The target is a nuclear transport factor 2 family protein from Bacillaceae. Its site spans several strands, with neighbouring helix and loop residues, and the binder is an antibody Fv.

Target sequence: MKWKTTLGILFTSVFLLAACGNNDKADKSTPKTTEKQTETATSNNTVKTDKPSLKEVKNIPADEKKALLAVTNQYIKAFNEKNLDAYMATISKNPSSFKYEEEKAYTKKVFETMNIIMKPLKIAVIGYKTGNANVYLELKTIVTEKGEHAVRTTRQINTYQKEDGNWKLTSIMAMETK

Starting design: VH: QVQLQESGAEVMKPGASVKISCKATGYSLKNHYIEWVKQRPGHGLEWIGEIYPRVDMTYYNEKFKGKATFTADTSSNTAYMQLSSLTSEDSAVYYCAREHEFIDYWGQGTTLTVSS VL: DIELTQSPATLSVTPGDSVSLSCRASQSISNLLHWYQQKSHESPRLLIKYASTLDSGIPSRFSGSGSGTDFTLSINSVETEDFGMYFCQQNNILHSTFGGGTKLEIK

This is the structural model for those sequences.
Amino acid sequence: MKWKTTLGILFTSVFLLAACGNNDKADKSTPKTTEKQTETATSNNTVKTDKPSLKEVKNIPADEKKALLAVTNQYIKAFNEKNLDAYMATISKNPSSFKYEEEKAYTKKVFETMNIIMKPLKIAVIGYKTGNANVYLELKTIVTEKGEHAVRTTRQINTYQKEDGNWKLTSIMAMETK
Amino acid sequence: QVQLQESGAEVMKPGASVKISCKATGYSLKNHYIEWVKQRPGHGLEWIGEIYPRVDMTYYNEKFKGKATFTADTSSNTAYMQLSSLTSEDSAVYYCAREHEFIDYWGQGTTLTVSS
Amino acid sequence: DIELTQSPATLSVTPGDSVSLSCRASQSISNLLHWYQQKSHESPRLLIKYASTLDSGIPSRFSGSGSGTDFTLSINSVETEDFGMYFCQQNNILHSTFGGGTKLEIK
Repeated sequence: MKWKTTLGILFTSVFLLAACGNNDKADKSTPKTTEKQTETATSNNTVKTDKPSLKEVKNIPADEKKALLAVTNQYIKAFNEKNLDAYMATISKNPSSFKYEEEKAYTKKVFETMNIIMKPLKIAVIGYKTGNANVYLELKTIVTEKGEHAVRTTRQINTYQKEDGNWKLTSIMAMETK
Repeated sequence: QVQLQESGAEVMKPGASVKISCKATGYSLKNHYIEWVKQRPGHGLEWIGEIYPRVDMTYYNEKFKGKATFTADTSSNTAYMQLSSLTSEDSAVYYCAREHEFIDYWGQGTTLTVSS
Repeated sequence: DIELTQSPATLSVTPGDSVSLSCRASQSISNLLHWYQQKSHESPRLLIKYASTLDSGIPSRFSGSGSGTDFTLSINSVETEDFGMYFCQQNNILHSTFGGGTKLEIK
């Protein structure tokens, strides 16, 4: 499996699940929309590793680790509550792999038109330098449409940068699925 | 070596609140979900909800929203469930359980009796 | 929410009988169904995970099968220690659920 930078959270995987509500299966005639969006991001990716270490780092100050877990919790909670303002408060105003206003508009549309819940299965701080950190998330993503549930385990790395003393999301790498 | 030790049996009056503890040993509480399960005599197991102590994320069965509240104290490696506004319908055995993909360890159960 | 329906509610047997317990889900849960045994005055314990995988230390007379909506727990030649309650559980979606249970009792 290979990591790729995405243009937003769960952008392509979520669209495939919701758009294919009739469940035609991952038909080979519908080439991976996910890959096209992630490939654009890959050419500009600031984190470019085939197998990033998923081991939690030990060299992080306790208060920084607490702050990174708190912003990651706010990111997930705000998404699940469909709270756009709280969600966007976790996002850098100058993100490195997406545009702030495009992410805001996309997320607003998702909140209005879809029922998606992200349940964390694992959260680990896997990279830390002063002002820059990587947090690994393993998520159970649940899309509900007309009473039916589509469930997928998704994996991503959130890259945070410190802006005015606060951790803000600036990039997401998602695990490429087969 | 993994063990979940629940607090002792409680006898309570209607309208009271109770807090049940679940102390984990043999692993770090913050790394797994803790499930809370109700069992009334003559009834099956009923899922109350869960907490992910890593980030204090909670999920409740709709039936128990407003009745049950989950918290966790990672420094003492202990999870808690508070039950409020007790009625006789709350008389049951309450389990905490550890989940990673499935429940692999159960507490011994806490018997709650609510009587006038 | 996904409803799990267990049947029969009670199963009265003689030691040495072979039995099957049913669990039906209201919608597909793939193989994300787990079985638990609860003996009298004990906490539940895991028997089978992912519909068909025996947990460590569980006797081979227990087996599980099924995928999607229909699941079966089988006990080949019931022993006296097997009497008690059996519960299925799904955790495929956000809200986990248990079946109503099957009581396995001596005839």

Every structure here is predicted, and every outcome comes from comparing computed interfaces rather than from measurement. Residues are numbered sequentially along each chain, not by an antibody scheme.

## Step 1: heavy-chain Glu101Arg

Heavy-chain Glu101, in CDR-H3, has no consistent contact with the target. How would you describe the impact of Glu101Arg on predicted binding?

Result: Strongly negative, most likely. The variant cannot be placed reliably on the target, so contacts do not explain the cost of this charge reversal.

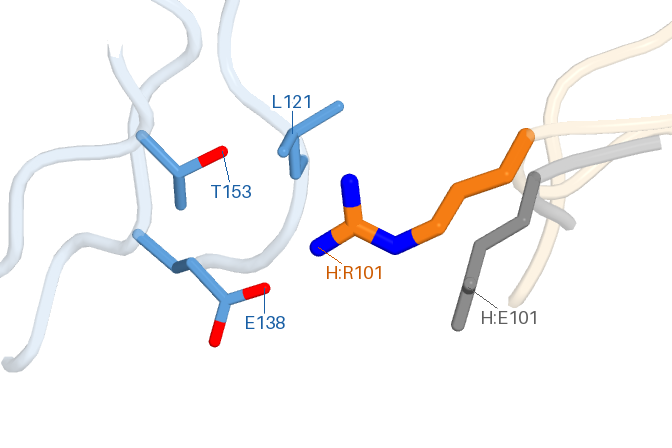
Heavy-chain Glu101Arg overlaid on the earlier pose, with the old side chain gray, the new one orange, and target Leu121, Glu138 and Thr153 blue. These views use one predicted model apiece and draw its polar contacts as dashes; the text counts only contacts that most of the models share.

## Step 2: heavy-chain Tyr52Leu

Heavy-chain Tyr52, in CDR-H2, rests against target Pro120 and Ile123. How does Tyr52Leu stack up against the running best on modelled binding?

Result: Far behind it, with no dependable pose. Leucine is hydrophobic too, but probably cannot replace the ring's broad, flat face.

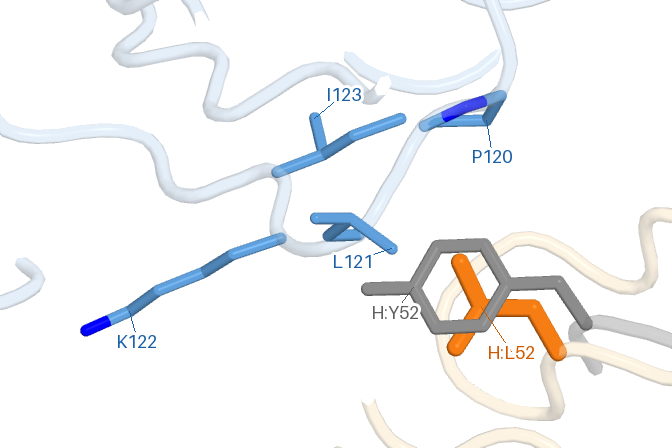
Heavy-chain Tyr52Leu beside target Pro120 through Ile123.

## Step 3: heavy-chain Tyr52Val

Valine, compact and branched, now replaces the same ring over target Pro120 and Ile123. Is Tyr52Val predicted to be a gain-of-affinity mutation?

Result: No, expected affinity falls sharply. No reliable pose emerges, perhaps because valine is too short to cover the patch.

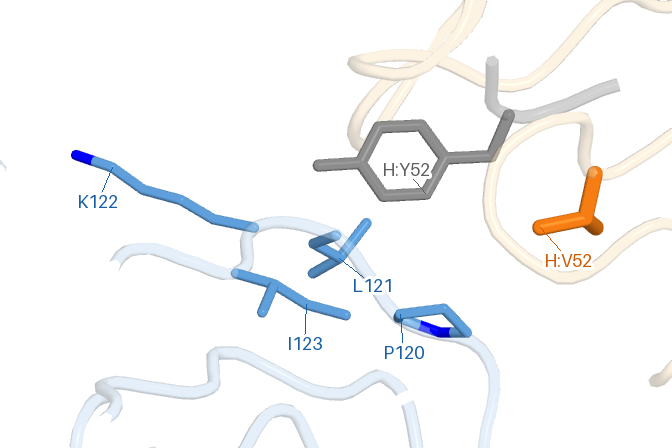
Heavy-chain Tyr52Val beside target Pro120 through Ile123.

## Step 4: heavy-chain Tyr52Lys

Lysine offers a long, flexible chain where tyrosine meets target Pro120 and Ile123. Claim: Tyr52Lys and the running best are predicted to bind about equally. True or false?

Result: False; modelled binding is far worse, and the pose is uncertain. A charge plausibly suits this nonpolar patch poorly.

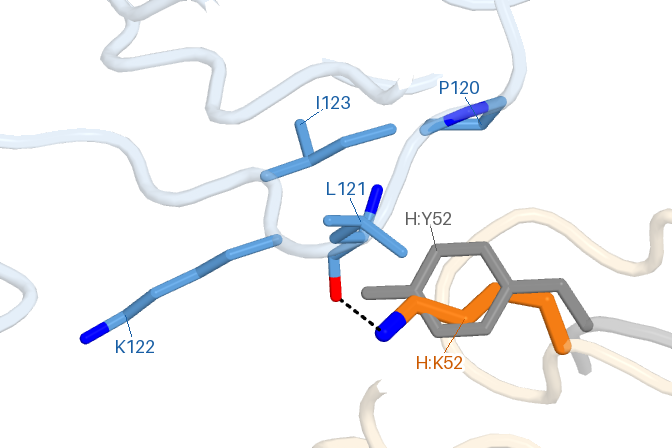
Heavy-chain Tyr52Lys beside target Pro120 through Ile123.

## Step 5: light-chain Asn92Ile

Light-chain Asn92, in CDR-L3, lies against target Val151. What impact would you expect Asn92Ile to have on binding?

Result: Positive, by prediction, and this variant becomes the running best. Ile92 contacts target His149 as well as Val151, and its hydrocarbon probably suits that strand surface better than a polar amide. The pose also shifts: light-chain Gln27 gains a hydrogen bond to target His149, while heavy-chain Tyr59 leaves target Lys119.

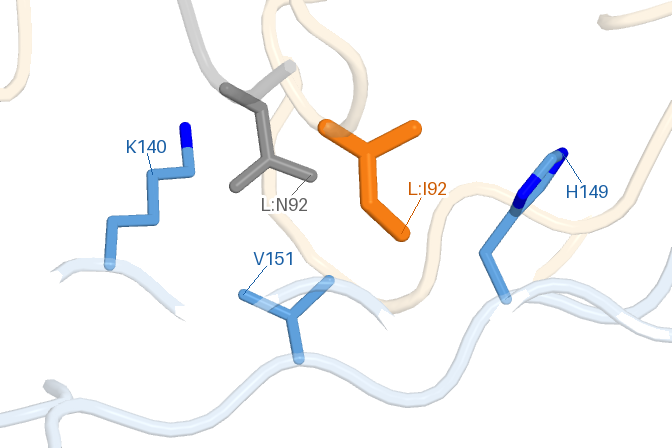
Light-chain Asn92Ile with target Lys140, His149 and Val151.

## Step 6: heavy-chain Glu101Arg

With light-chain Ile92 in place, heavy-chain Glu101 still lacks a steady target partner. Where does Glu101Arg stand against this running best on predicted binding?

Result: Far behind it. The antibody adopts a different pose, where Arg101 forms a salt bridge with target Glu103 and leans on target Tyr106. These contacts apparently cannot make up for losing the earlier arrangement.

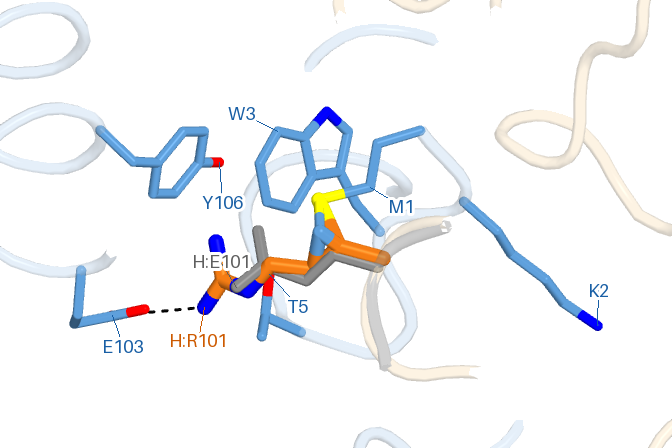
Heavy-chain Glu101Arg with target Glu103 and Tyr106, the old binder overlaid on the new pose.

## Step 7: light-chain Ile92Arg

Light-chain Ile92 sits against target His149 and Val151. Does Ile92Arg bring a computed gain in affinity?

Result: No, it reduces predicted affinity. Arg92 keeps contact with target Val151 and hydrogen-bonds to the backbone of His149, and heavy-chain Tyr59 returns to target Lys119. However, heavy-chain Glu99 loses its salt bridge to that lysine, and light-chain Leu94 leaves target Ile117 and Lys119. The losses seem to outweigh the gains.

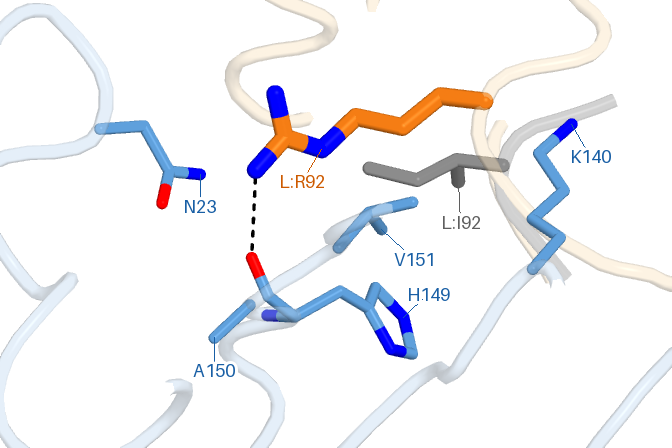
Light-chain Ile92Arg with target Lys140, His149, Ala150 and Val151.

## Step 8: light-chain Asn91Glu

Light-chain Asn91, in CDR-L3, hydrogen-bonds through its backbone to target Lys140. Claim: Asn91Glu leaves modelled binding about the same. True or false?

Result: False; the variant is predicted to bind worse. Glu91 only grazes target Lys119 and Lys140, forming no salt bridge despite their opposite charge. The lost hydrogen bond may account for the decline.

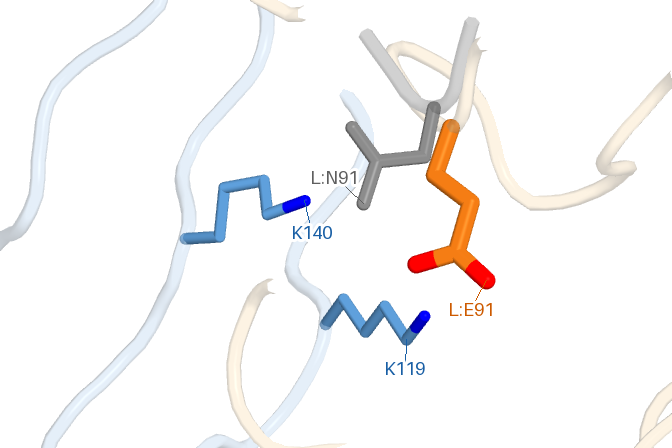
Light-chain Asn91Glu with target Lys119 and Lys140.

## Step 9: light-chain Leu32Met

Light-chain Leu32, in CDR-L1, just brushes target Lys140 and Val151. How would you describe the predicted effect of Leu32Met on binding?

Result: Negligible, most likely, so leucine stays. Methionine makes the same faint contacts, suggesting that flexibility alone adds little.

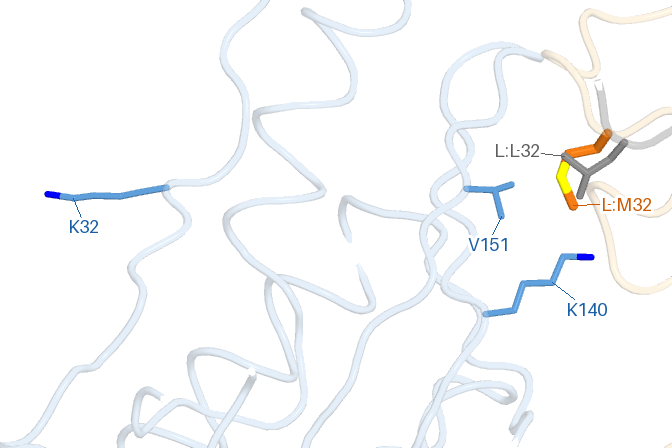
Light-chain Leu32Met with target Lys32, Lys140 and Val151.

## Step 10: light-chain Leu32Tyr

An aromatic ring now replaces that leucine, which scarcely reaches target Lys140 and Val151. How does Leu32Tyr compare with the running best on computed binding?

Result: Ahead of it, and the mutation is carried forward. Tyr32 settles against both target residues. Its ring probably fills space that leucine and methionine leave open.

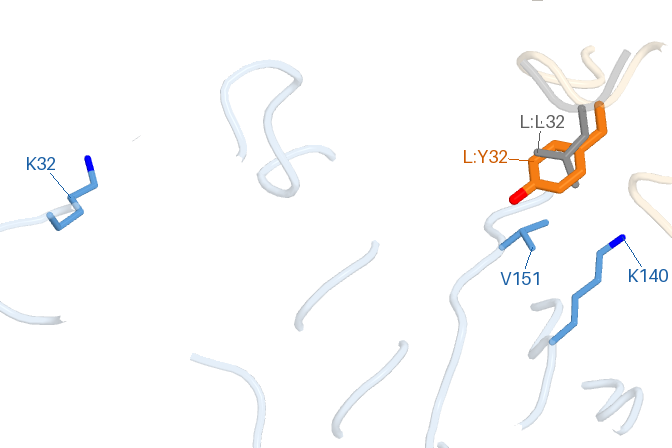
Light-chain Leu32Tyr with target Lys32, Lys140 and Val151.

## Step 11: light-chain Ile93Thr

Light-chain Ile93, in CDR-L3, contacts target His149. Is Ile93Thr expected to raise affinity?

Result: No, predicted affinity is essentially unchanged, and isoleucine stays. Thr93 keeps the contact, perhaps because it branches similarly, while the backbone of light-chain Ile92 gains a hydrogen bond to target Lys140.

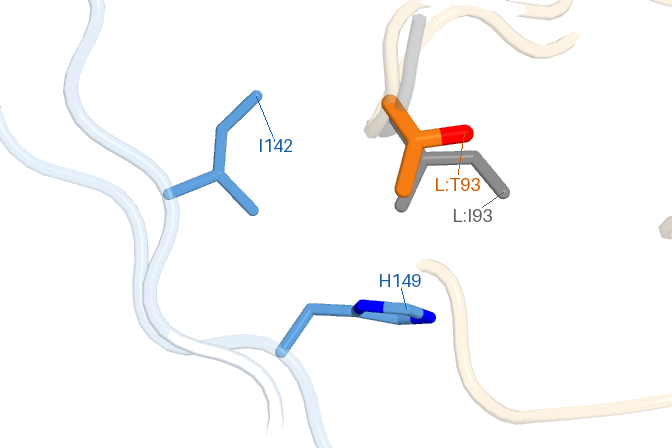
Light-chain Ile93Thr with target Ile142 and His149.

## Step 12: heavy-chain Tyr52Met

Heavy-chain Tyr52 still covers target Pro120 and Ile123. Claim: Tyr52Met roughly matches the running best in predicted binding. True or false?

Result: False; modelled binding is worse. Met52 touches target Pro120, Lys122 and Ile123, and heavy-chain Arg54 adds packing against that isoleucine. Extra contacts bring no benefit, possibly because a flexible chain fits less snugly than a rigid ring.

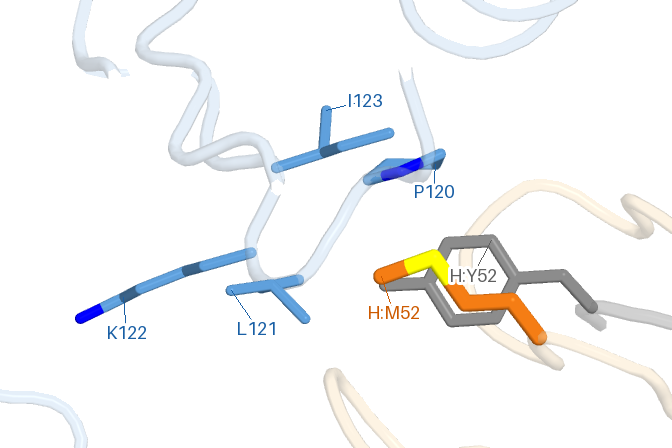
Heavy-chain Tyr52Met beside target Pro120 through Ile123.

## Step 13: light-chain Ile92Asp

Light-chain Ile92 presents hydrocarbon to target His149 and Val151. What is the impact of Ile92Asp on computed binding?

Result: Strongly negative, most likely. Asp92 merely skims target Lys140, Ile142, His149 and Val151. Light-chain Tyr32 also loses its packing against target Lys140, as does heavy-chain His100 against target Leu121. A short, charged side chain seems unable to replace the nonpolar contact.

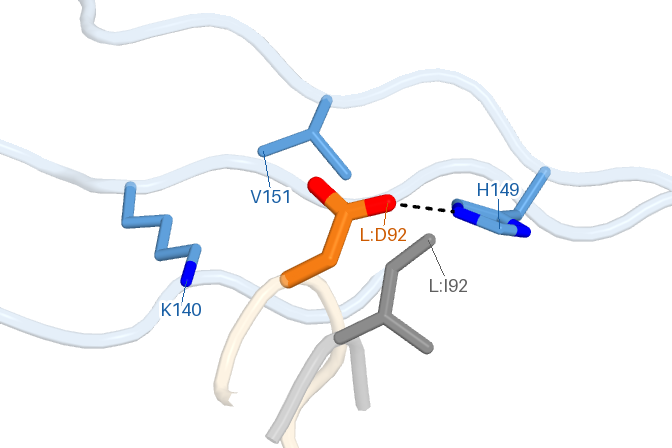
Light-chain Ile92Asp with target Lys140, His149 and Val151.

## Step 14: heavy-chain Tyr52Asp

A carboxylate replaces the heavy-chain Tyr52 ring that lies on target Pro120 and Ile123. How does Tyr52Asp fare against the running best on predicted binding?

Result: Far behind it. Asp52 hardly reaches target Pro120. Heavy-chain Arg54 escapes the like charge of target Lys65, but loses its salt bridge to target Glu56 and its hydrogen bond to the backbone of target Ile123. Bulk at position 52 may help seat the loop.

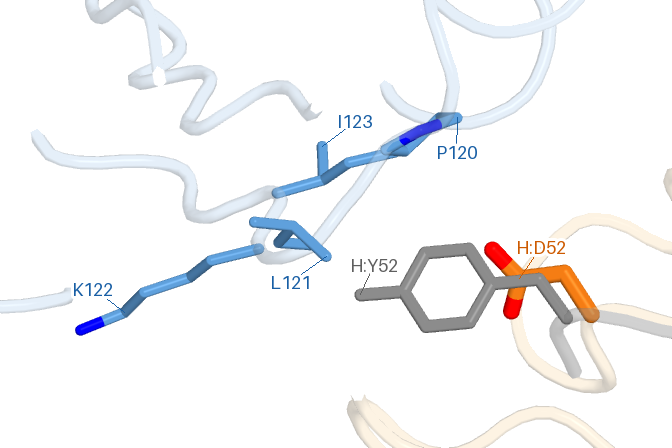
Heavy-chain Tyr52Asp beside target Pro120 through Ile123.

## What the target wants

The overall best design carries light-chain Leu32Tyr/Asn92Ile and is predicted to bind far better than the start, with a confidently modelled interface.

Final design: VH: QVQLQESGAEVMKPGASVKISCKATGYSLKNHYIEWVKQRPGHGLEWIGEIYPRVDMTYYNEKFKGKATFTADTSSNTAYMQLSSLTSEDSAVYYCAREHEFIDYWGQGTTLTVSS VL: DIELTQSPATLSVTPGDSVSLSCRASQSISNYLHWYQQKSHESPRLLIKYASTLDSGIPSRFSGSGSGTDFTLSINSVETEDFGMYFCQQNIILHSTFGGGTKLEIK

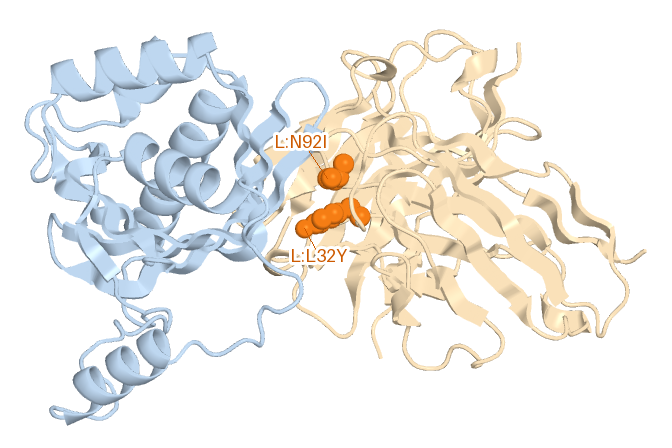
The final complex, with the target pale blue, the binder pale orange, and light-chain Leu32Tyr/Asn92Ile as orange spheres.

On the light chain, the predictions favor an aromatic ring at 32 and a branched hydrophobic side chain at 92, together covering target Lys140, His149 and Val151. Position 93 accepts isoleucine or threonine, and Asn91 supplies a backbone hydrogen bond.

On the heavy chain, they favor Tyr52 against target Pro120 and Ile123 over every replacement tried. Heavy-chain Tyr33, Val55 and Met57 add packing, while Glu50, Arg54 and Glu99 form salt bridges, though no step varies them.

The predictions argue against removing the heavy-chain Tyr52 ring, placing a charge at light-chain 92 or glutamate at light-chain 91, and turning heavy-chain Glu101 into arginine, even though that glutamate has no steady target contact.